# Editing a minibinder against a bacterial oxidoreductase

The site on this Gammaproteobacteria oxidoreductase mixes exposed hydrophobic side chains with acids, bases and loop backbone. A binder has to cover the greasy parts without stranding polar groups away from water.

Target sequence: MSRIILDGAITESTWTTVEAGADHSAANVLVTIDDYAADPGLQGRKDAGVWVAADDDIDRLQAHVGSLELIALHFPAFTDGRALSHATTLRMRMGYTGELRAIGDVRRDQIEHMLRCGINAFELPEGADVDAALDGLKEFSHSYQTSTNTPEPLFRKRS

Starting binder, 87 residues: SEEDKKIIKKLDELLEELMELMEKLDEEITEELLEEAEEVFEEYVKYYEKLPEDEENEREYPELYHHGEFLYYIYKNRYNEWKRENQ

Backbone model:
């Protein structure tokens, strides 16, 4: 149980990740792509989802995006942006409409960028000030201009 | 193409350099690190712009685009913090 930001509101979450090959009989479990793809019993559960490592092959989820209600994307370090490519692929190419949750090294000053890539849920590390992070997110929704804390984009609209 | 592969390899090297610089800036913000990061970002943009776009103007390398933007956002936040403390 942890406090997360989901769709602009603080929510309590009981979802837990489990390692490859671990027991996944508990409710609200996030399993690896391999375990999910190999077990039709998991695919029939609304309380089972998938967590994705940054170096996982996201294309392996194509067959399952219609049945998944929660996909968690792991950021192994705050400088690692590979999960953002997973997010845009899931939303733009695969049509995933469920919850897309950032987990791992999630810093509050990066949430606005993650939102632009299609991530709508944010599980911050233990000890983070979730209320302050939400306040920053609300200010982002009211402003599209450059400010002292809002950087200009590196690339122009080419993608 | 073989030219595209060389450009991609260079971009991967620049991303690794940027990741190291952002980790250093997370520990201590210095003008020297900020200047070094800016130079690497300029080179990254230069090389990224050499890559082709398809006919529908879609990026063929979205991972390089999104990772670069992610790191730039970190850099700009640290630059703005430094500027406030030194202005």
């Amino acid at each position: 149980m942890s406090r997360i930001i989901l769709d602009g509101a603080i929510t309590e979450s009981t979802w837990t990740t489990v390692e490859a090959g671990a027991d996944h009989s508990a409710a609200n479990v996030l399993v690896t792509i391999d375990d999910y793809a190999a077990d039709p019993g998991l695919q029939g559960r609304k309380d089972a989802g998938v967590w994705v490592a940054a170096d996982d092959d996201i294309d392996r989820l194509q067959a399952h995006v219609g049945s998944l209600e929660l996909i968690a994307l792991h950021f192994p370090a705050f400088t690692d942006g590979r999960a953002l490519s997973h997010a845009t692929t899931l939303r733009m190419r695969m049509g995933y409409t469920g919850e897309l949750r950032a987990i791992g090294d999630v810093r509050r000053d990066q949430i606005e960028h993650m939102l632009r890539c299609g991530i709508n849920a944010f599980e911050l590390p233990e000890g983070a000030d979730v209320d302050a992070a939400l306040d920053g997110l609300k200010e982002f929704s009211h402003s599209y201009q450059t400010s002292t804390n809002t950087p200009e984009p590196l690339f122009r609209k080419r993608s | 193409s073989e030219e595209d592969k060389k450009i991609i390899k260079k971009l991967d090297e620049l991303l690794e350099e940027l990741m190291e610089l952002m980790e250093k800036l997370d520990e201590e913000i210095t003008e020297e690190l900020l200047e070094e990061a800016e130079e690497v970002f300029e080179e990254y943009v230069k090389y990224y712009e050499k890559l082709p776009e398809d006919e529908e103007n879609e990026r063929e390398y979205p991972e390089l685009y999104h990772h670069g933007e992610f790191l730039y956002y970190i850099y700009k936040n640290r630059y703005n913090e430094w500027k406030r403390e030194n202005q």

Every structure here is predicted, and every binding outcome is inferred from those structures rather than measured. Each mutant is compared with the parent, the best design so far. Edits come in groups, so explanations are inferences. Residues belong to the binder unless labelled as the target's.

## E53F/K76L/N77F

By the model's reckoning, this mutant binds far more weakly than the parent. F53 forfeits the loop's salt bridge to target R158, and L76 leaves target P151. F77 settles against target D109 and F140, but Y48 and Y65 lose target F155, so the new packing seems a poor trade.

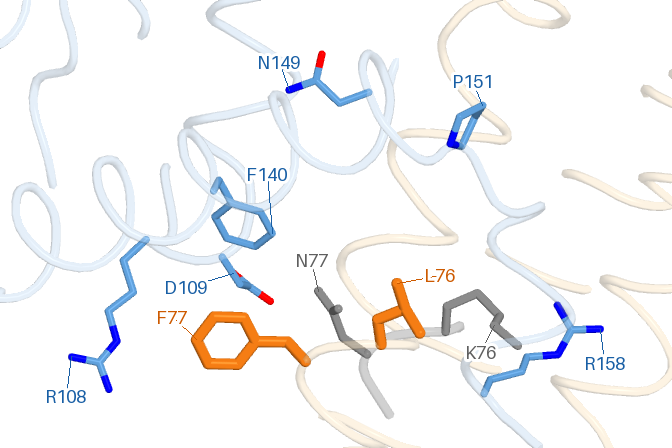
N77F and K76L near target D109, F140, P151 and R158, with old side chains gray, new ones orange and target residues blue. In every panel, a dashed line is a polar contact in that particular model; the description keeps to bonds found in a majority of the models.

## M19R/E23K/E69R

Predicted binding after M19R/E23K/E69R is sharply reduced, and no reliable pose emerges. In the parent, M19 and E23 cover target F78 to D80, while E69 hydrogen-bonds to the backbone of target L154 and F155. Arginine cannot accept those bonds, and the added positive charge may also hurt.

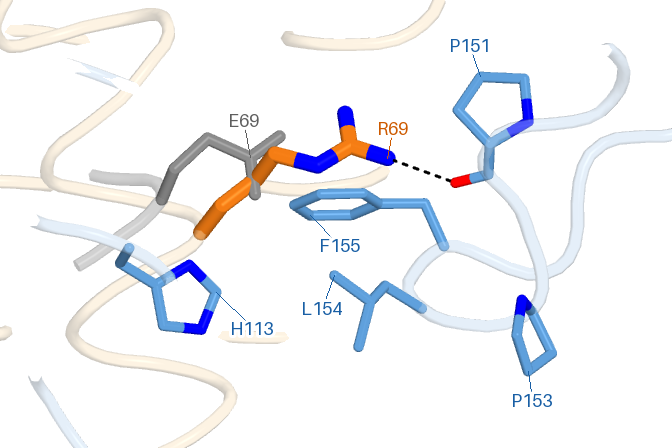
E69R beside target H113, P153, L154 and F155.

## M19E/E23K/R59K

In simulations of the complex, this mutant is predicted to bind less favorably than the parent. E19 keeps target T79 but loses D80, and K23 shifts from target F78 to T79. K59 drops arginine's hydrogen bond to the target R156 backbone. F70 also loses some packing, suggesting a disturbed central fit.

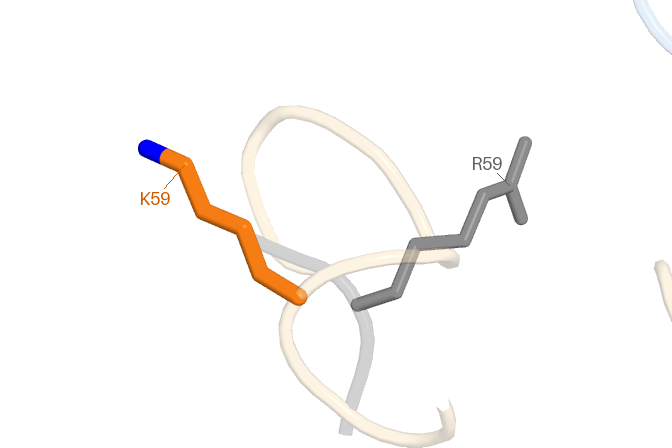
R59K, with the old binder laid onto the new pose and no target residue close enough to draw.

## Y44K/H67Y/F70Y/N77D

Where these edits are made, computed affinity falls steeply, leaving the pose uncertain. The parent's F70 sits among target F75, L84 and M114, where an added hydroxyl may be hard to bury. K44 also removes a ring from target F155, and Y67 replaces a histidine bonded to target backbone.

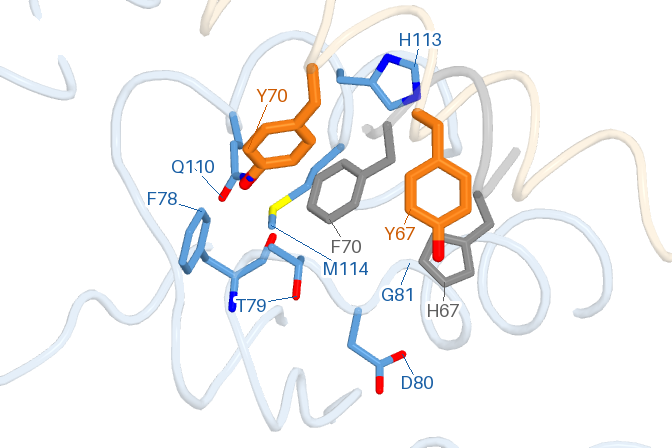
F70Y and H67Y laid onto the earlier pose, near target T79, G81, H113 and M114.

## Y44L/G68L/N77F

The modelled outcome against the parent is a large loss, without a dependable pose. L44 gives up aromatic packing on target F155. G68 only grazes target L154 and F155, but leucine may not fit there. N77F again adds bulk by target D109.

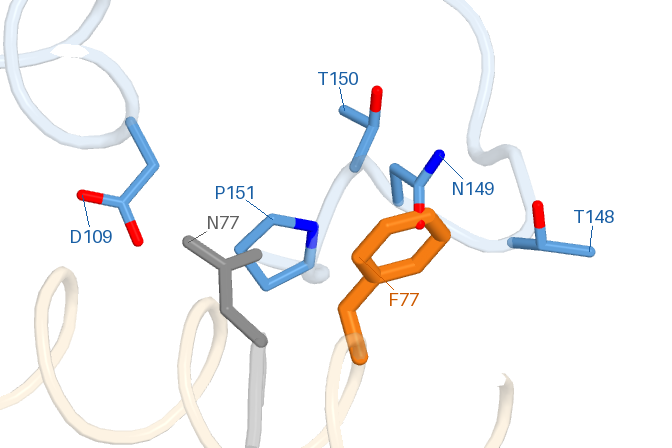
N77F laid onto the earlier pose, near target D109, N149 and P151.

## L71R/Y73H

With L71R/Y73H, the binder is expected to hold the target much more loosely, and its placement is unresolved. L71 normally packs on target T79, and Y73 on target D109 and P151. A charge and a smaller ring probably cover these surfaces poorly.

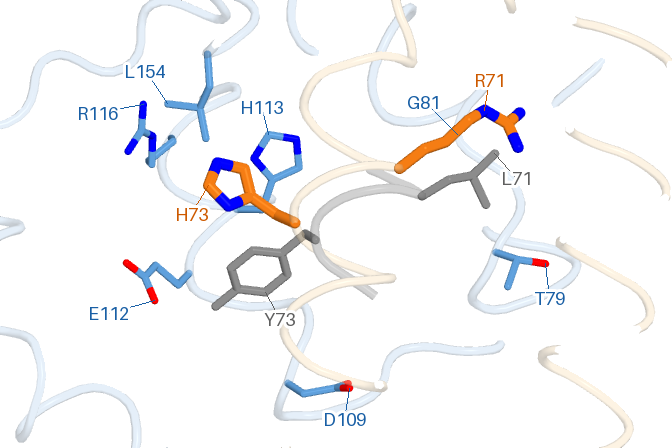
Y73H and L71R near target T79, D109, E112 and H113.

## E16D/Y48L/E69Q

The model rates this mutant a weaker binder than the parent. Position 16 has no stable contact either way. L48 loses tyrosine's contact with target F155, and Q69 keeps target H113 and L154 but loses both backbone hydrogen bonds. Both changes plausibly loosen the hold on the target's tail.

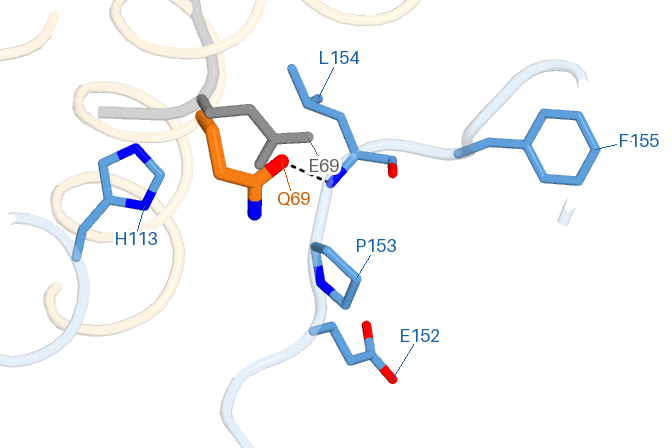
E69Q beside target H113, P153, L154 and F155.

## Y44F/E63I

Predicted binding after Y44F/E63I improves, and this mutant becomes the parent. Without the hydroxyl, F44 packs on target L154 as well as F155, a good hydrophobic match. I63 only brushes target R82 and S85, yet removing its charge may help helix 3 settle. H66 gains a hydrogen bond to target T88, and R59 a salt bridge to target D59.

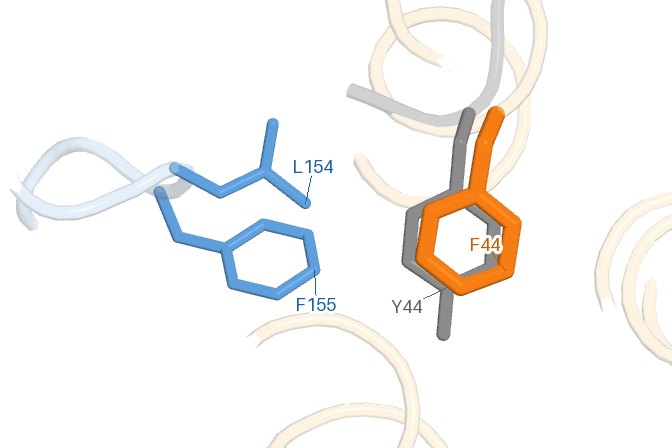
Y44F beside target L154 and F155.

## E49D/L51F/R59N

In the modelled complex, this mutant is expected to bind less favorably than the parent. D49 loses a faint contact with target R158, and F51 loses the backbone hydrogen bond to it. Short, neutral N59 cannot keep the salt bridge to target D59.

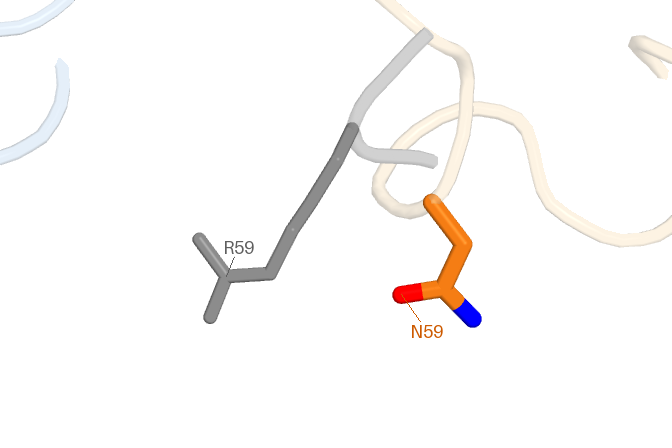
R59N, with the old binder laid onto the new pose and no target residue within drawing range.

## H67Q/E69A/Y72E

Where these edits are made, computed affinity climbs, and all three carry forward. Q67 hydrogen-bonds to the backbone of target G81 as well as T79. A69 surrenders its backbone bonds but still packs on target P153 and F155, while E72 now bonds to the target L154 backbone. The acid's job apparently moves one helical turn along, although F41, F44 and V45 lose target L154.

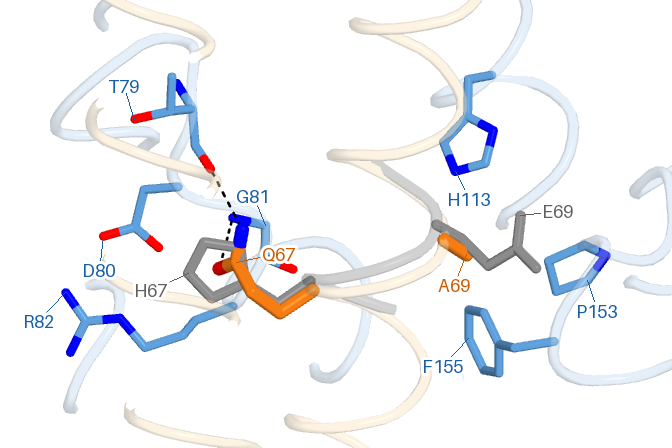
H67Q and E69A near target T79, G81, P153 and F155.

## D26L/E58Y/Y65T

Relative to the parent, the modelled outcome is a heavy loss. L26 still touches target F78 and R107 but cannot form the salt bridge to R107. Y58 abandons another, to target R156, and the smaller T65 loses target F155. Charge pairing and aromatic cover are thus lost together.

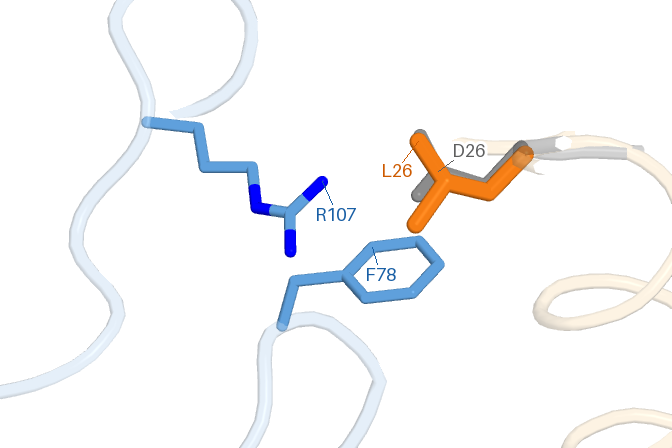
D26L beside target F78 and R107.

## Y48F/I63E/Q67H/A69D

With these edits, the binder is expected to bind far more loosely than the parent. F48 leaves target F155. The restored E63 touches target R82, and the restored H67 keeps both backbone bonds. D69 trades target P153 and F155 for H113, perhaps stranding a charge, and Y73 loses its bond to the target D109 backbone.

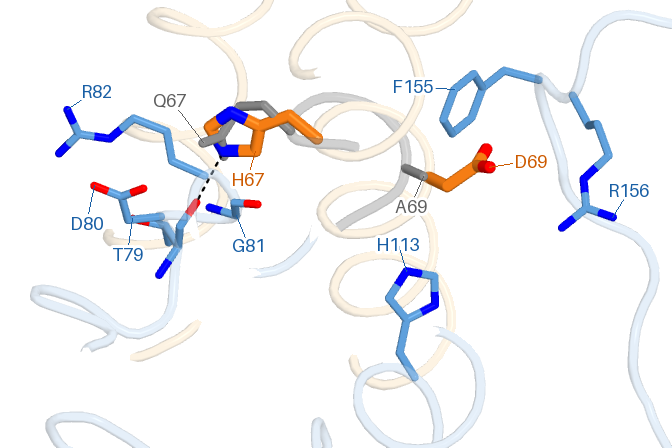
Q67H and A69D near target T79, G81, H113 and F155.

## E23K/F44A/E58D/Y73H

By the model's reckoning, this mutant is much weaker than the parent, with no trustworthy pose. K23 reverses a charge beside target F78, A44 removes the ring on target F155, and D58 shortens the partner of target R156. H73 probably cannot match tyrosine's reach to the target D109 backbone.

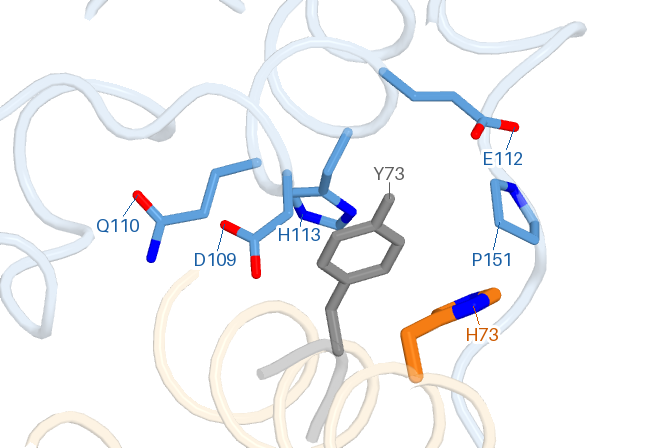
Y73H laid onto the earlier pose, near target D109, E112 and H113.

## M19Q/E23K/P62N/N77Q

Predicted binding after these edits improves, giving a new parent. Q19 adds a hydrogen bond to the target T79 backbone, and N62 makes one to target S85 that proline could not. K23 still packs on target F78, so E23K alone is unlikely to explain the earlier losses. Q77 retains the bond to the target D109 backbone. Q67 loses its backbone bonds, but Y48 and L51 engage target R158.

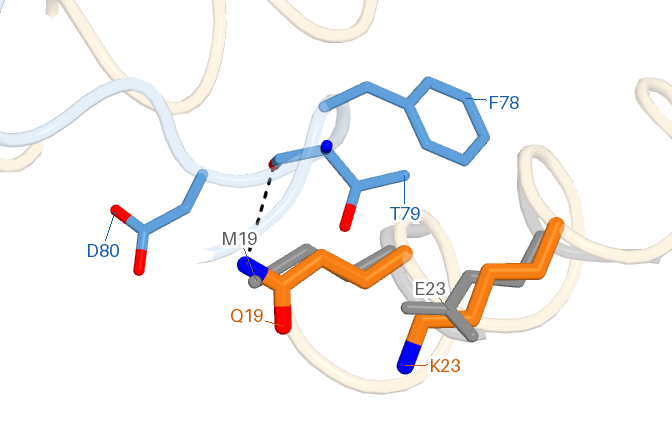
M19Q and E23K beside target F78, T79 and D80.

## H66N/F70H/Y73Q/I74T

In simulation, this mutant is predicted to bind far less favorably than the parent and finds no convincing pose. The edits shrink or polarize one face of helix 3: H66 on target L84 and T88, F70 in the pocket, Y73 on target H113, and I74 on target F78 and T79. Lost hydrophobic burial is a likely cause.

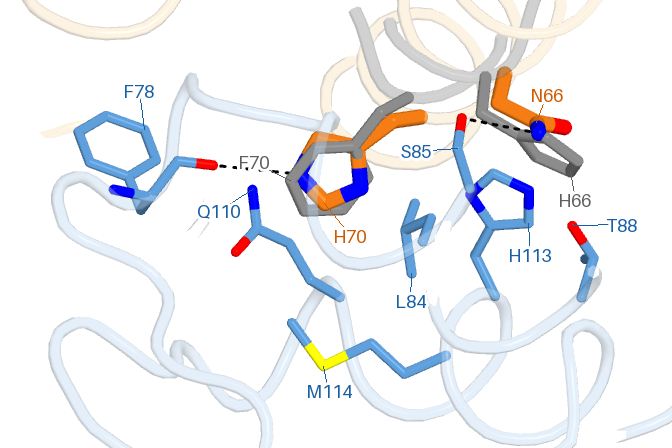
F70H and H66N near target L84, T88, H113 and M114.

## The resulting design

The best design combines Y44F/E63I, H67Q/E69A/Y72E and M19Q/E23K/P62N/N77Q. It is predicted to bind far better than the start, with a confidently modelled interface.

Final sequence: SEEDKKIIKKLDELLEELQELMKKLDEEITEELLEEAEEVFEEFVKYYEKLPEDEENEREYNILYHQGAFLEYIYKQRYNEWKRENQ

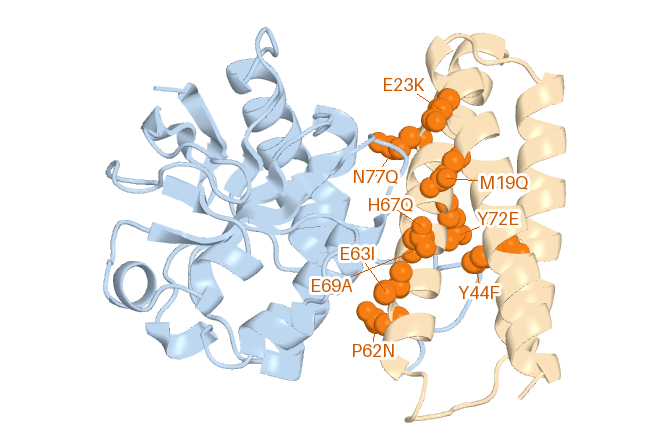
The final complex, with the target pale blue, the binder pale orange and changed side chains as orange spheres.

## What this target wants

The predictions favor a helix 3 anchored by F70 against target F75, L84 and M114, flanked by H66, Y73 and hydrophobic L71 and I74. They favor aromatic F44, Y48 and Y65 around target F155, and a small residue at 69 paired with E72 for the target L154 backbone.

Around that core, the preferred design uses amides at 19, 62 and 77 for hydrogen bonds, acids at 26, 53 and 58 for target arginines, and R59 for target D57 and D59.

Although no edit is tested alone, the predictions argue against polar rings at 70, non-aromatic residues at 44, smaller side chains at 73, phenylalanine at 77, and removing salt bridges.